# Substitutions in a nanobody against a bacterial DUF1284 protein

The target was a bacterial protein containing a DUF1284 domain. Its binding site lay mainly on helices and neighbouring loops, including the C-terminal tail, and mixed hydrophobic side chains with charged ones.

Target sequence: MSGIPKLRGHHLICLHFFNGKGYNREFVENLKNTLKKAEGCGAEVSIGADDVCRKCPYLKAGKCLSDEHSNDEIMEMDKFALGLLKKTPGAKTKWHGIKEIIPEIFNFWLERYCKKCLWENACREDSLYRKLKYGKDTV

Starting nanobody (VHH): QLQLVESGGGLVQAGGSMRLSCAASGFVEINIWGWHRQAPGKQRELVAKILNGFTYYDDSVKGRFTISRDNTKNTVYLQMNSLKVEDTAVYYCAALALDDDELITYWGQGTQVTVSS

The two are predicted to dock like this:
Amino acid sequence: MSGIPKLRGHHLICLHFFNGKGYNREFVENLKNTLKKAEGCGAEVSIGADDVCRKCPYLKAGKCLSDEHSNDEIMEMDKFALGLLKKTPGAKTKWHGIKEIIPEIFNFWLERYCKKCLWENACREDSLYRKLKYGKDTV
Amino acid sequence: QLQLVESGGGLVQAGGSMRLSCAASGFVEINIWGWHRQAPGKQRELVAKILNGFTYYDDSVKGRFTISRDNTKNTVYLQMNSLKVEDTAVYYCAALALDDDELITYWGQGTQVTVSS
Repeated sequence: MSGIPKLRGHHLICLHFFNGKGYNREFVENLKNTLKKAEGCGAEVSIGADDVCRKCPYLKAGKCLSDEHSNDEIMEMDKFALGLLKKTPGAKTKWHGIKEIIPEIFNFWLERYCKKCLWENACREDSLYRKLKYGKDTV
Repeated sequence: QLQLVESGGGLVQAGGSMRLSCAASGFVEINIWGWHRQAPGKQRELVAKILNGFTYYDDSVKGRFTISRDNTKNTVYLQMNSLKVEDTAVYYCAALALDDDELITYWGQGTQVTVSS
């Protein structure tokens, strides 16, 4: 078993804004541990439910059934994320490398997904998210 | 070194249309194109940007402006319709290129767009 976490497309973007909030304590602790591994060892780009999803209360039969989005909508969100990041499933990537790309692609991500996201209020408490949403534009 | 040259600016009546062009000279693959504008006494603001097939527009121009690119001519365009006096500004082309693992931003010199009432 690989020691690096497997992360789906939207997690490669959104988890850079993680500030300790989540569905429940078990989910939050899994997420913290997963992020620590990603920061130290990098991440493998995956399709579908990933290492963060493993402790999600809305994971049913390998599919995400959250109240906000159907599994198909989440899969589409992942494809969009990977297109912005220019990553393919199976690729290994460094966490810091993704962080450097985010400012340049954030406008596309914000417009398509963040404005209606259940977790947007939590993201607004994160300093990077506030800088990108309310700060000066990039290219 | 990459150079960006804007063209297409000028004077237009409110409600009219105008198309800006920005051509890149040089041998660098451009990842993201952007159009910015700066009205007198204001800070430069992003108007539109394009990455591959993904587009973004500022709310003030959404539905009226269209950004597009022609990879064969290494050129980006901004089609501006239903122009308003508040669209009056110097418009700048911007390009982001990845050059030998370095992200480099290039800016054009700008082209004046003036919308008369």

All structures and outcomes here were computed from predicted interfaces, and none was measured. Residues are numbered sequentially along each chain, not by an antibody scheme. Each mutant was made from, and compared with, the best design so far, called the parent.

## 1. Lys49→Leu

Lys49, in the binder's CDR2, hydrogen-bonded to the target's Asn107 and Glu104 backbone, and lay against Asn107 and Phe108. Lys49→Leu yielded a looser predicted binder. The mutant could not be placed reliably on the target. Leucine's side chain cannot donate hydrogen bonds, which may explain the loss.

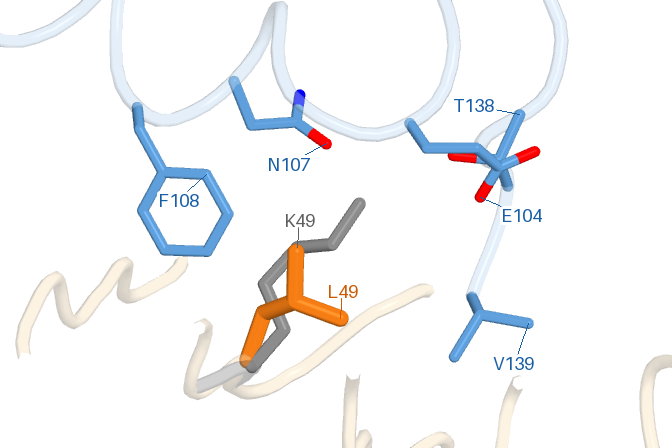
Lys49→Leu laid onto the parent's pose, with the old side chain gray, the new one orange, and target residues including Glu104, Asn107 and Phe108 blue. Throughout, dashed lines are the polar contacts of just the one model drawn; some don't hold up in repeat predictions, and the text doesn't count them.

## 2. Asn52→Gly/Ala95→Phe

Asn52 in CDR2 only grazed target Lys86, as Ala95 in CDR3 did target Val139. The double mutant was predicted to bind worse, and its binding geometry was uncertain. Glycine may have loosened the loop, or phenylalanine may have crowded its surroundings, but the two effects could not be separated.

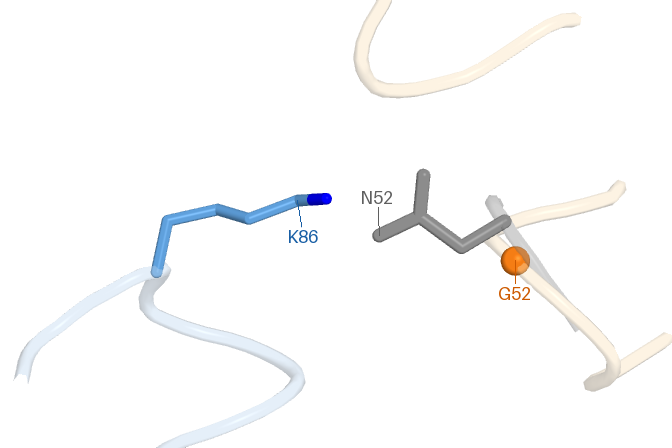
Asn52→Gly beside target Lys86.

## 3. Lys49→Met

Methionine replaced the binder lysine that bonded to target Glu104 and Asn107. The modelled interaction lost strength against the parent, and no dependable complex emerged. Methionine is long and flexible like lysine but lacks the amino group, so shape alone seemed insufficient.

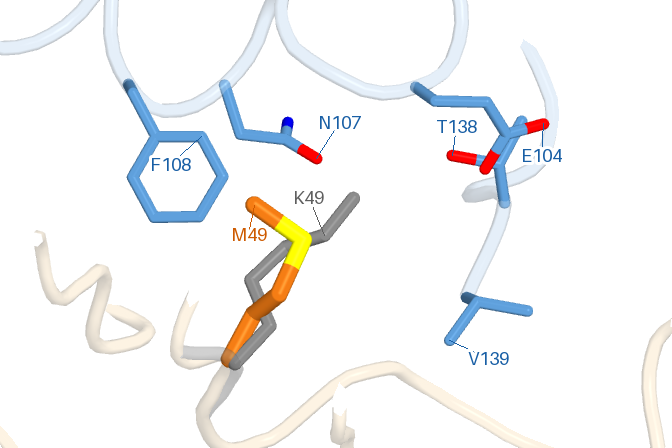
Lys49→Met laid onto the parent's pose near target Glu104, Asn107 and Phe108.

## 4. Lys49→Leu/Ile50→Asn

This mutant changed both the hydrogen-bonding Lys49 and its neighbour Ile50, which brushed target Phe108. Following these substitutions, the nanobody was expected to bind more weakly. Its position on the target was unresolved. Lys49→Leu had been unfavorable alone, so the result said little about Asn50.

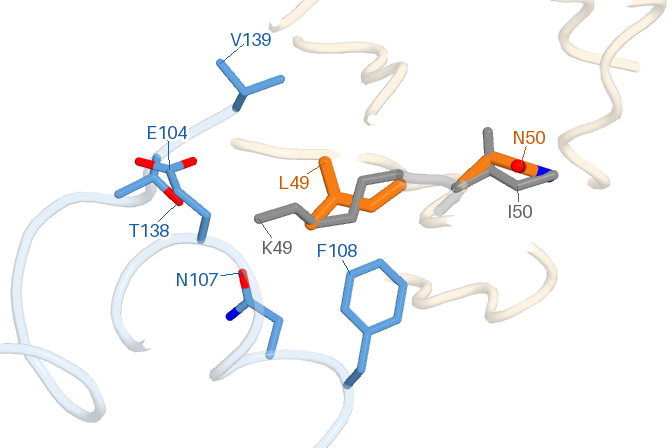
Lys49→Leu/Ile50→Asn laid onto the parent's pose near target Glu104, Asn107 and Phe108.

## 5. Lys49→Gln

Glutamine put a neutral amide where Lys49 had met target Glu104, Asn107 and Phe108. The binder bearing it was predicted to stick worse than the parent, and gave no trustworthy pose. Since glutamine can donate hydrogen bonds, the position probably also required lysine's reach or positive charge.

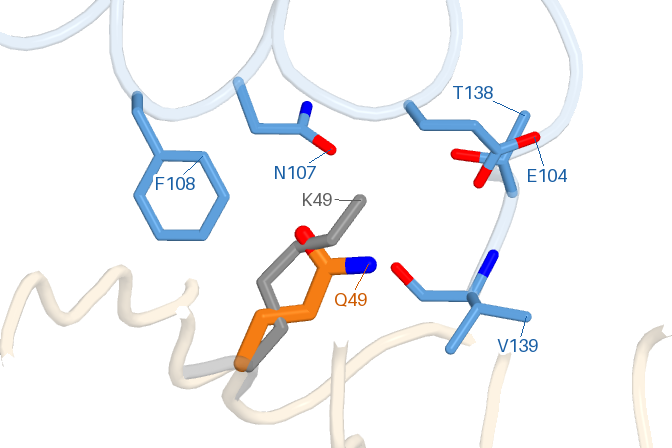
Lys49→Gln laid onto the parent's pose near target Glu104, Asn107 and Phe108.

## 6. Ile50→Tyr

Ile50 in CDR2 made only marginal contact with target Phe108. Ile50→Tyr yielded a predicted binder equivalent to the parent, which was retained. Tyrosine made equally little contact, although binder Lys49 gained a salt bridge to target Glu104. The side chain at position 50 apparently contributed little to the interface.

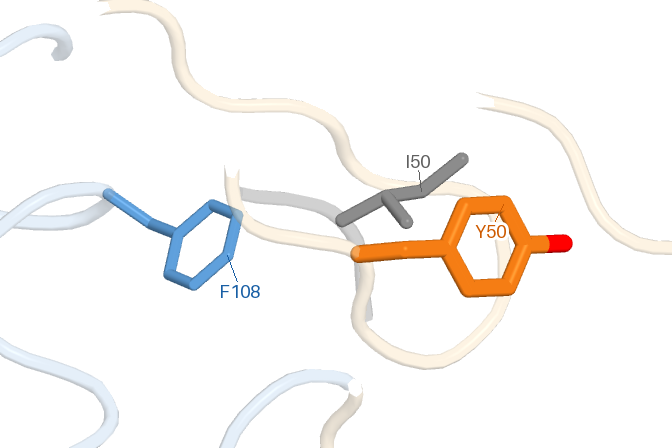
Ile50→Tyr beside target Phe108.

## 7. Leu51→Pro

Leu51 in CDR2 rested against target Phe108. The proline mutant was computed to bind worse, and no convincing arrangement with the target was found. Proline shortens the hydrophobic side chain, removes a backbone NH and restricts the backbone, so it may have disturbed both the contact and the shape of CDR2.

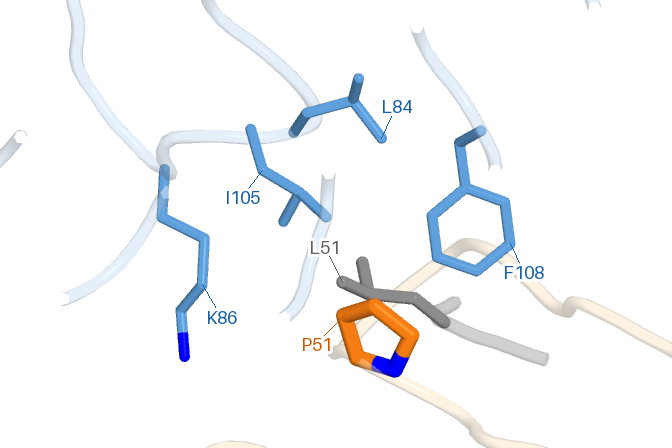
Leu51→Pro among target Leu84, Lys86, Ile105 and Phe108.

## 8. Ala94→Phe

Ala94, at the base of CDR3, scarcely reached target Val139. With phenylalanine there, the modelled interaction kept the strength of the parent, and the substitution was not adopted. Phe94 and binder Trp107 now lay against Val139, while binder Leu98 and Leu103 met target Ile101 and Glu104, respectively. The contacts did not explain why this added packing brought no gain.

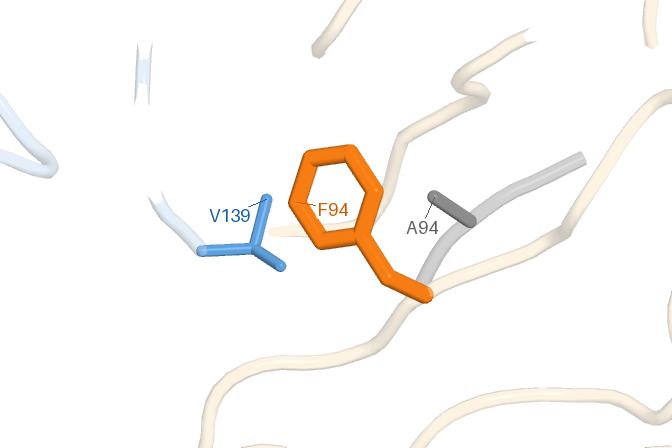
Ala94→Phe beside target Val139.

## 9. Lys49→Thr/Asn52→Glu

In the parent's CDR2, Lys49 bonded to target Glu104 and Asn107, and Asn52 lightly touched target Lys86. Following both substitutions, predicted binding was weaker, with no well-defined pose. Neither change was tested alone, but the result matched the other losses of Lys49, and threonine was probably too short to replace its bonds.

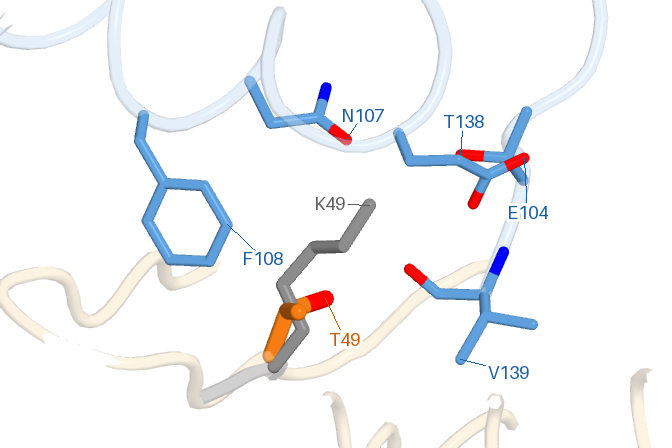
Lys49→Thr laid onto the parent's pose near target Glu104, Asn107 and Phe108.

## 10. Asn31→Tyr

Asn31 in CDR1 made only glancing contact with target Lys86. The binder bearing Asn31→Tyr was predicted to stick far better than the parent, and it became the new parent.

Tyr31 hydrogen-bonded to the backbone of target Leu84 and packed against target Lys86 and Ile101, while binder Leu96 lost contact with target Val139. Tyrosine probably suited this spot because its ring could cover isoleucine and the aliphatic stem of lysine, while its hydroxyl could reach a backbone partner too distant for asparagine.

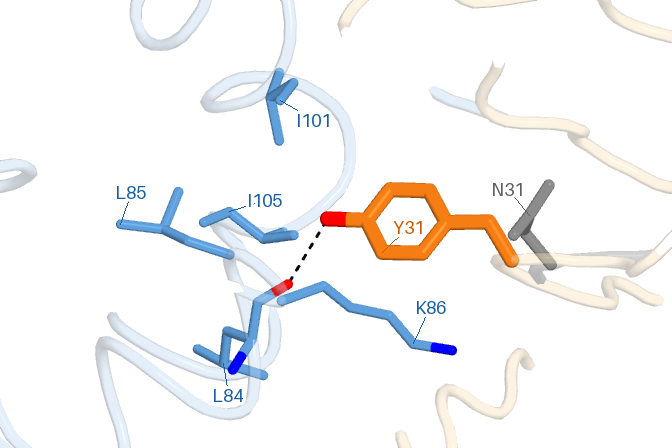
Asn31→Tyr among target Leu84, Leu85, Lys86, Ile101 and Ile105.

## 11. Phe54→Glu

Phe54 in CDR2 covered a hydrophobic patch of target Phe80, Gly83, Leu84 and Phe108. Phe54→Glu yielded a binder computed to be equivalent, so the Tyr31 parent stayed. Glu54 still lay against Phe80 and Phe108 but no longer against Gly83 or Leu84. Its methylene groups may have supplied enough packing to make the ring dispensable.

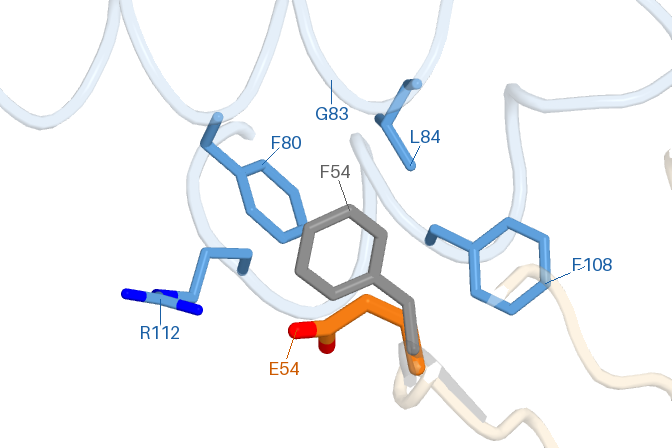
Phe54→Glu among target Phe80, Gly83, Leu84, Phe108 and Arg112.

## 12. Leu98→Lys

Leu98 in CDR3 sat against target Ile101. The lysine mutant was predicted to bind about equally and was not kept. Lys98 gave up that packing and came near the like charge of target Lys87. Elsewhere, binder Ile32 met target Val139, and binder His36 and Gln43 hydrogen-bonded to the target's Thr138 backbone and Lys136, respectively. These gains may have offset the local cost.

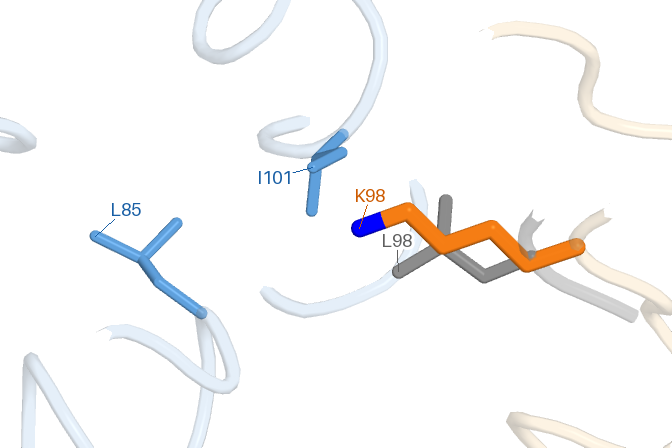
Leu98→Lys beside target Leu85 and Ile101.

## 13. Leu51→Tyr/Leu98→Arg

In the parent, Leu51 touched target Leu84 and Phe108, and Leu98 touched target Ile101. With both replaced, the modelled interaction lost a great deal of strength.

Tyr51 hydrogen-bonded to the backbone of target Leu84 and packed against Leu84, Lys86, Ile105 and Phe108, whereas Arg98 found no stable partner. Binder Tyr31 lost its own bond to Leu84 and its contacts with Lys86 and Ile101. Binder Ile32 and His36 gained contacts with target Val139, but binder Asp59 approached the like charge of target Glu111. Tyr51 may have displaced Tyr31 from a shared site, although neither substitution was tested alone.

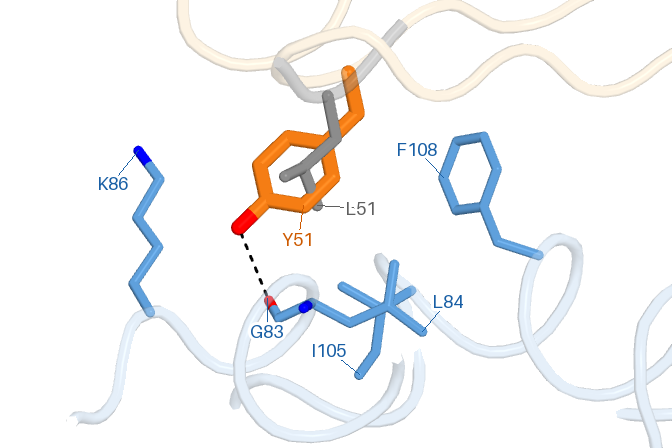
Leu51→Tyr among target Gly83, Leu84, Lys86, Ile105 and Phe108.

## 14. Phe54→Glu/Thr105→Arg

Binder Phe54 lay on the patch around target Phe80 and Phe108, while Thr105 in CDR3 just reached target Val139. Following both substitutions, the nanobody was predicted to bind more strongly, and it became the parent.

Arg105 formed a salt bridge with target Glu104 and packed against Val139. Glu54 kept contact with both phenylalanines and formed a salt bridge with target Arg112. Binder Leu46 gained packing against target Asp137 and Val139, and binder Asn52 hydrogen-bonded to target Lys86, while the bridge from binder Lys62 to target Glu111 was lost. Because Phe54→Glu alone had been neutral in the same parent, the gain probably came from Arg105 complementing an acidic residue, by itself or together with Glu54.

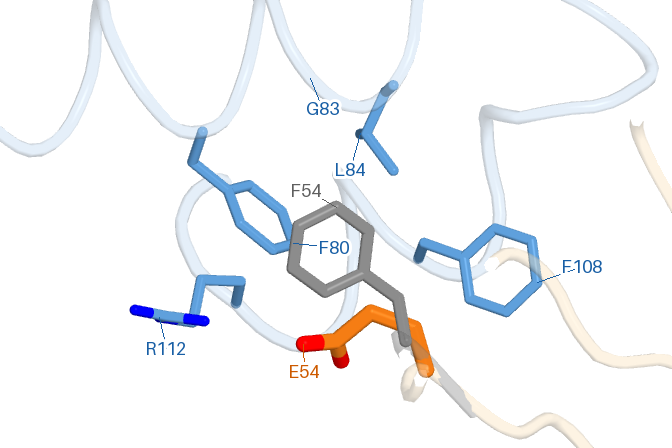
Phe54→Glu with target Phe80, Gly83, Leu84, Phe108 and Arg112.

## 15. Glu54→Trp/Tyr56→Asp

In CDR2, Glu54 touched target Phe80 and Phe108 and paired with Arg112. Tyr56 lay against target Asn107, Phe108 and Asp137, hydrogen-bonding to the last. The binder bearing both substitutions was expected to stick as well as the parent, which remained in place.

Trp54 gave up the salt bridge but added packing against target Gly83 and Leu84. Asp56 touched Phe108 and hydrogen-bonded to Asn107. Binder Lys49 exchanged its Asn107 contacts for a salt bridge with target Glu104, and binder Leu98 lost contact with target Lys86. These trades appeared to cancel.

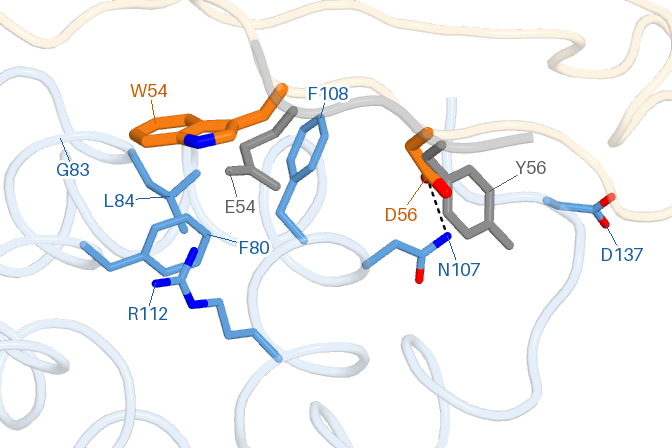
Glu54→Trp/Tyr56→Asp near target Phe80, Leu84, Asn107, Phe108, Arg112 and Asp137.

## 16. Leu98→Phe/Asp101→Asn

In CDR3, Leu98 contacted target Lys86 and Ile101. Binder Asp101 formed a salt bridge with target Lys87, hydrogen-bonded to Thr93 and touched Gly97. The two substitutions yielded a predicted binder equivalent to the parent and were not carried forward.

Phe98 kept only the Ile101 contact, and Asn101 made no persistent one. Binder Tyr56 gained target Glu111, while binder His36 and Leu46 lost packing against target Val139 and Asp137, respectively. The contacts did not explain why these losses cost so little.

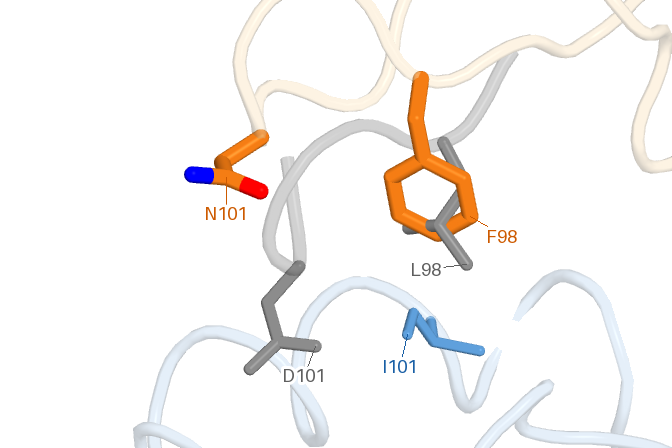
Leu98→Phe/Asp101→Asn near target Ile101, with the parent laid onto the mutant's pose.

## The final design and the target's preferences

The best design was mutant 14, carrying Asn31→Tyr/Phe54→Glu/Thr105→Arg. It was predicted to bind far better than the starting nanobody, and its interface was modelled with confidence.

Final sequence: QLQLVESGGGLVQAGGSMRLSCAASGFVEIYIWGWHRQAPGKQRELVAKILNGETYYDDSVKGRFTISRDNTKNTVYLQMNSLKVEDTAVYYCAALALDDDELIRYWGQGTQVTVSS

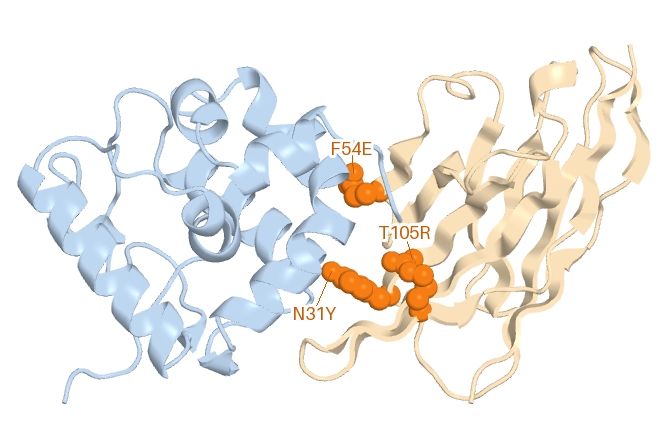
The whole final complex, with the target pale blue, the binder pale orange and the side chains that differ from the start as orange spheres.

The predictions favored an interface shared among all three CDRs. At binder position 31 they favored tyrosine, which reached the target's Leu84 backbone while covering Lys86 and Ile101. In CDR2 they favored lysine at 49, bonding to target Glu104 and Asn107, and leucine at 51, against target Leu84 and Phe108. In CDR3 they favored arginine at 105, opposite target Glu104, at least in combination with Glu54.

Binder position 54 accepted either an aromatic ring or glutamate, each of which touched target Phe80 and Phe108. Positions 50, 94, 98 and 101 also tolerated some substitutions, but added bulk or extra contacts did not by themselves improve predicted binding. The predictions argued against replacing Lys49, placing proline at 51 or combining Gly52 with Phe95. They argued strongly against the Tyr51/Arg98 pair, in which Tyr31 lost its hold on the target.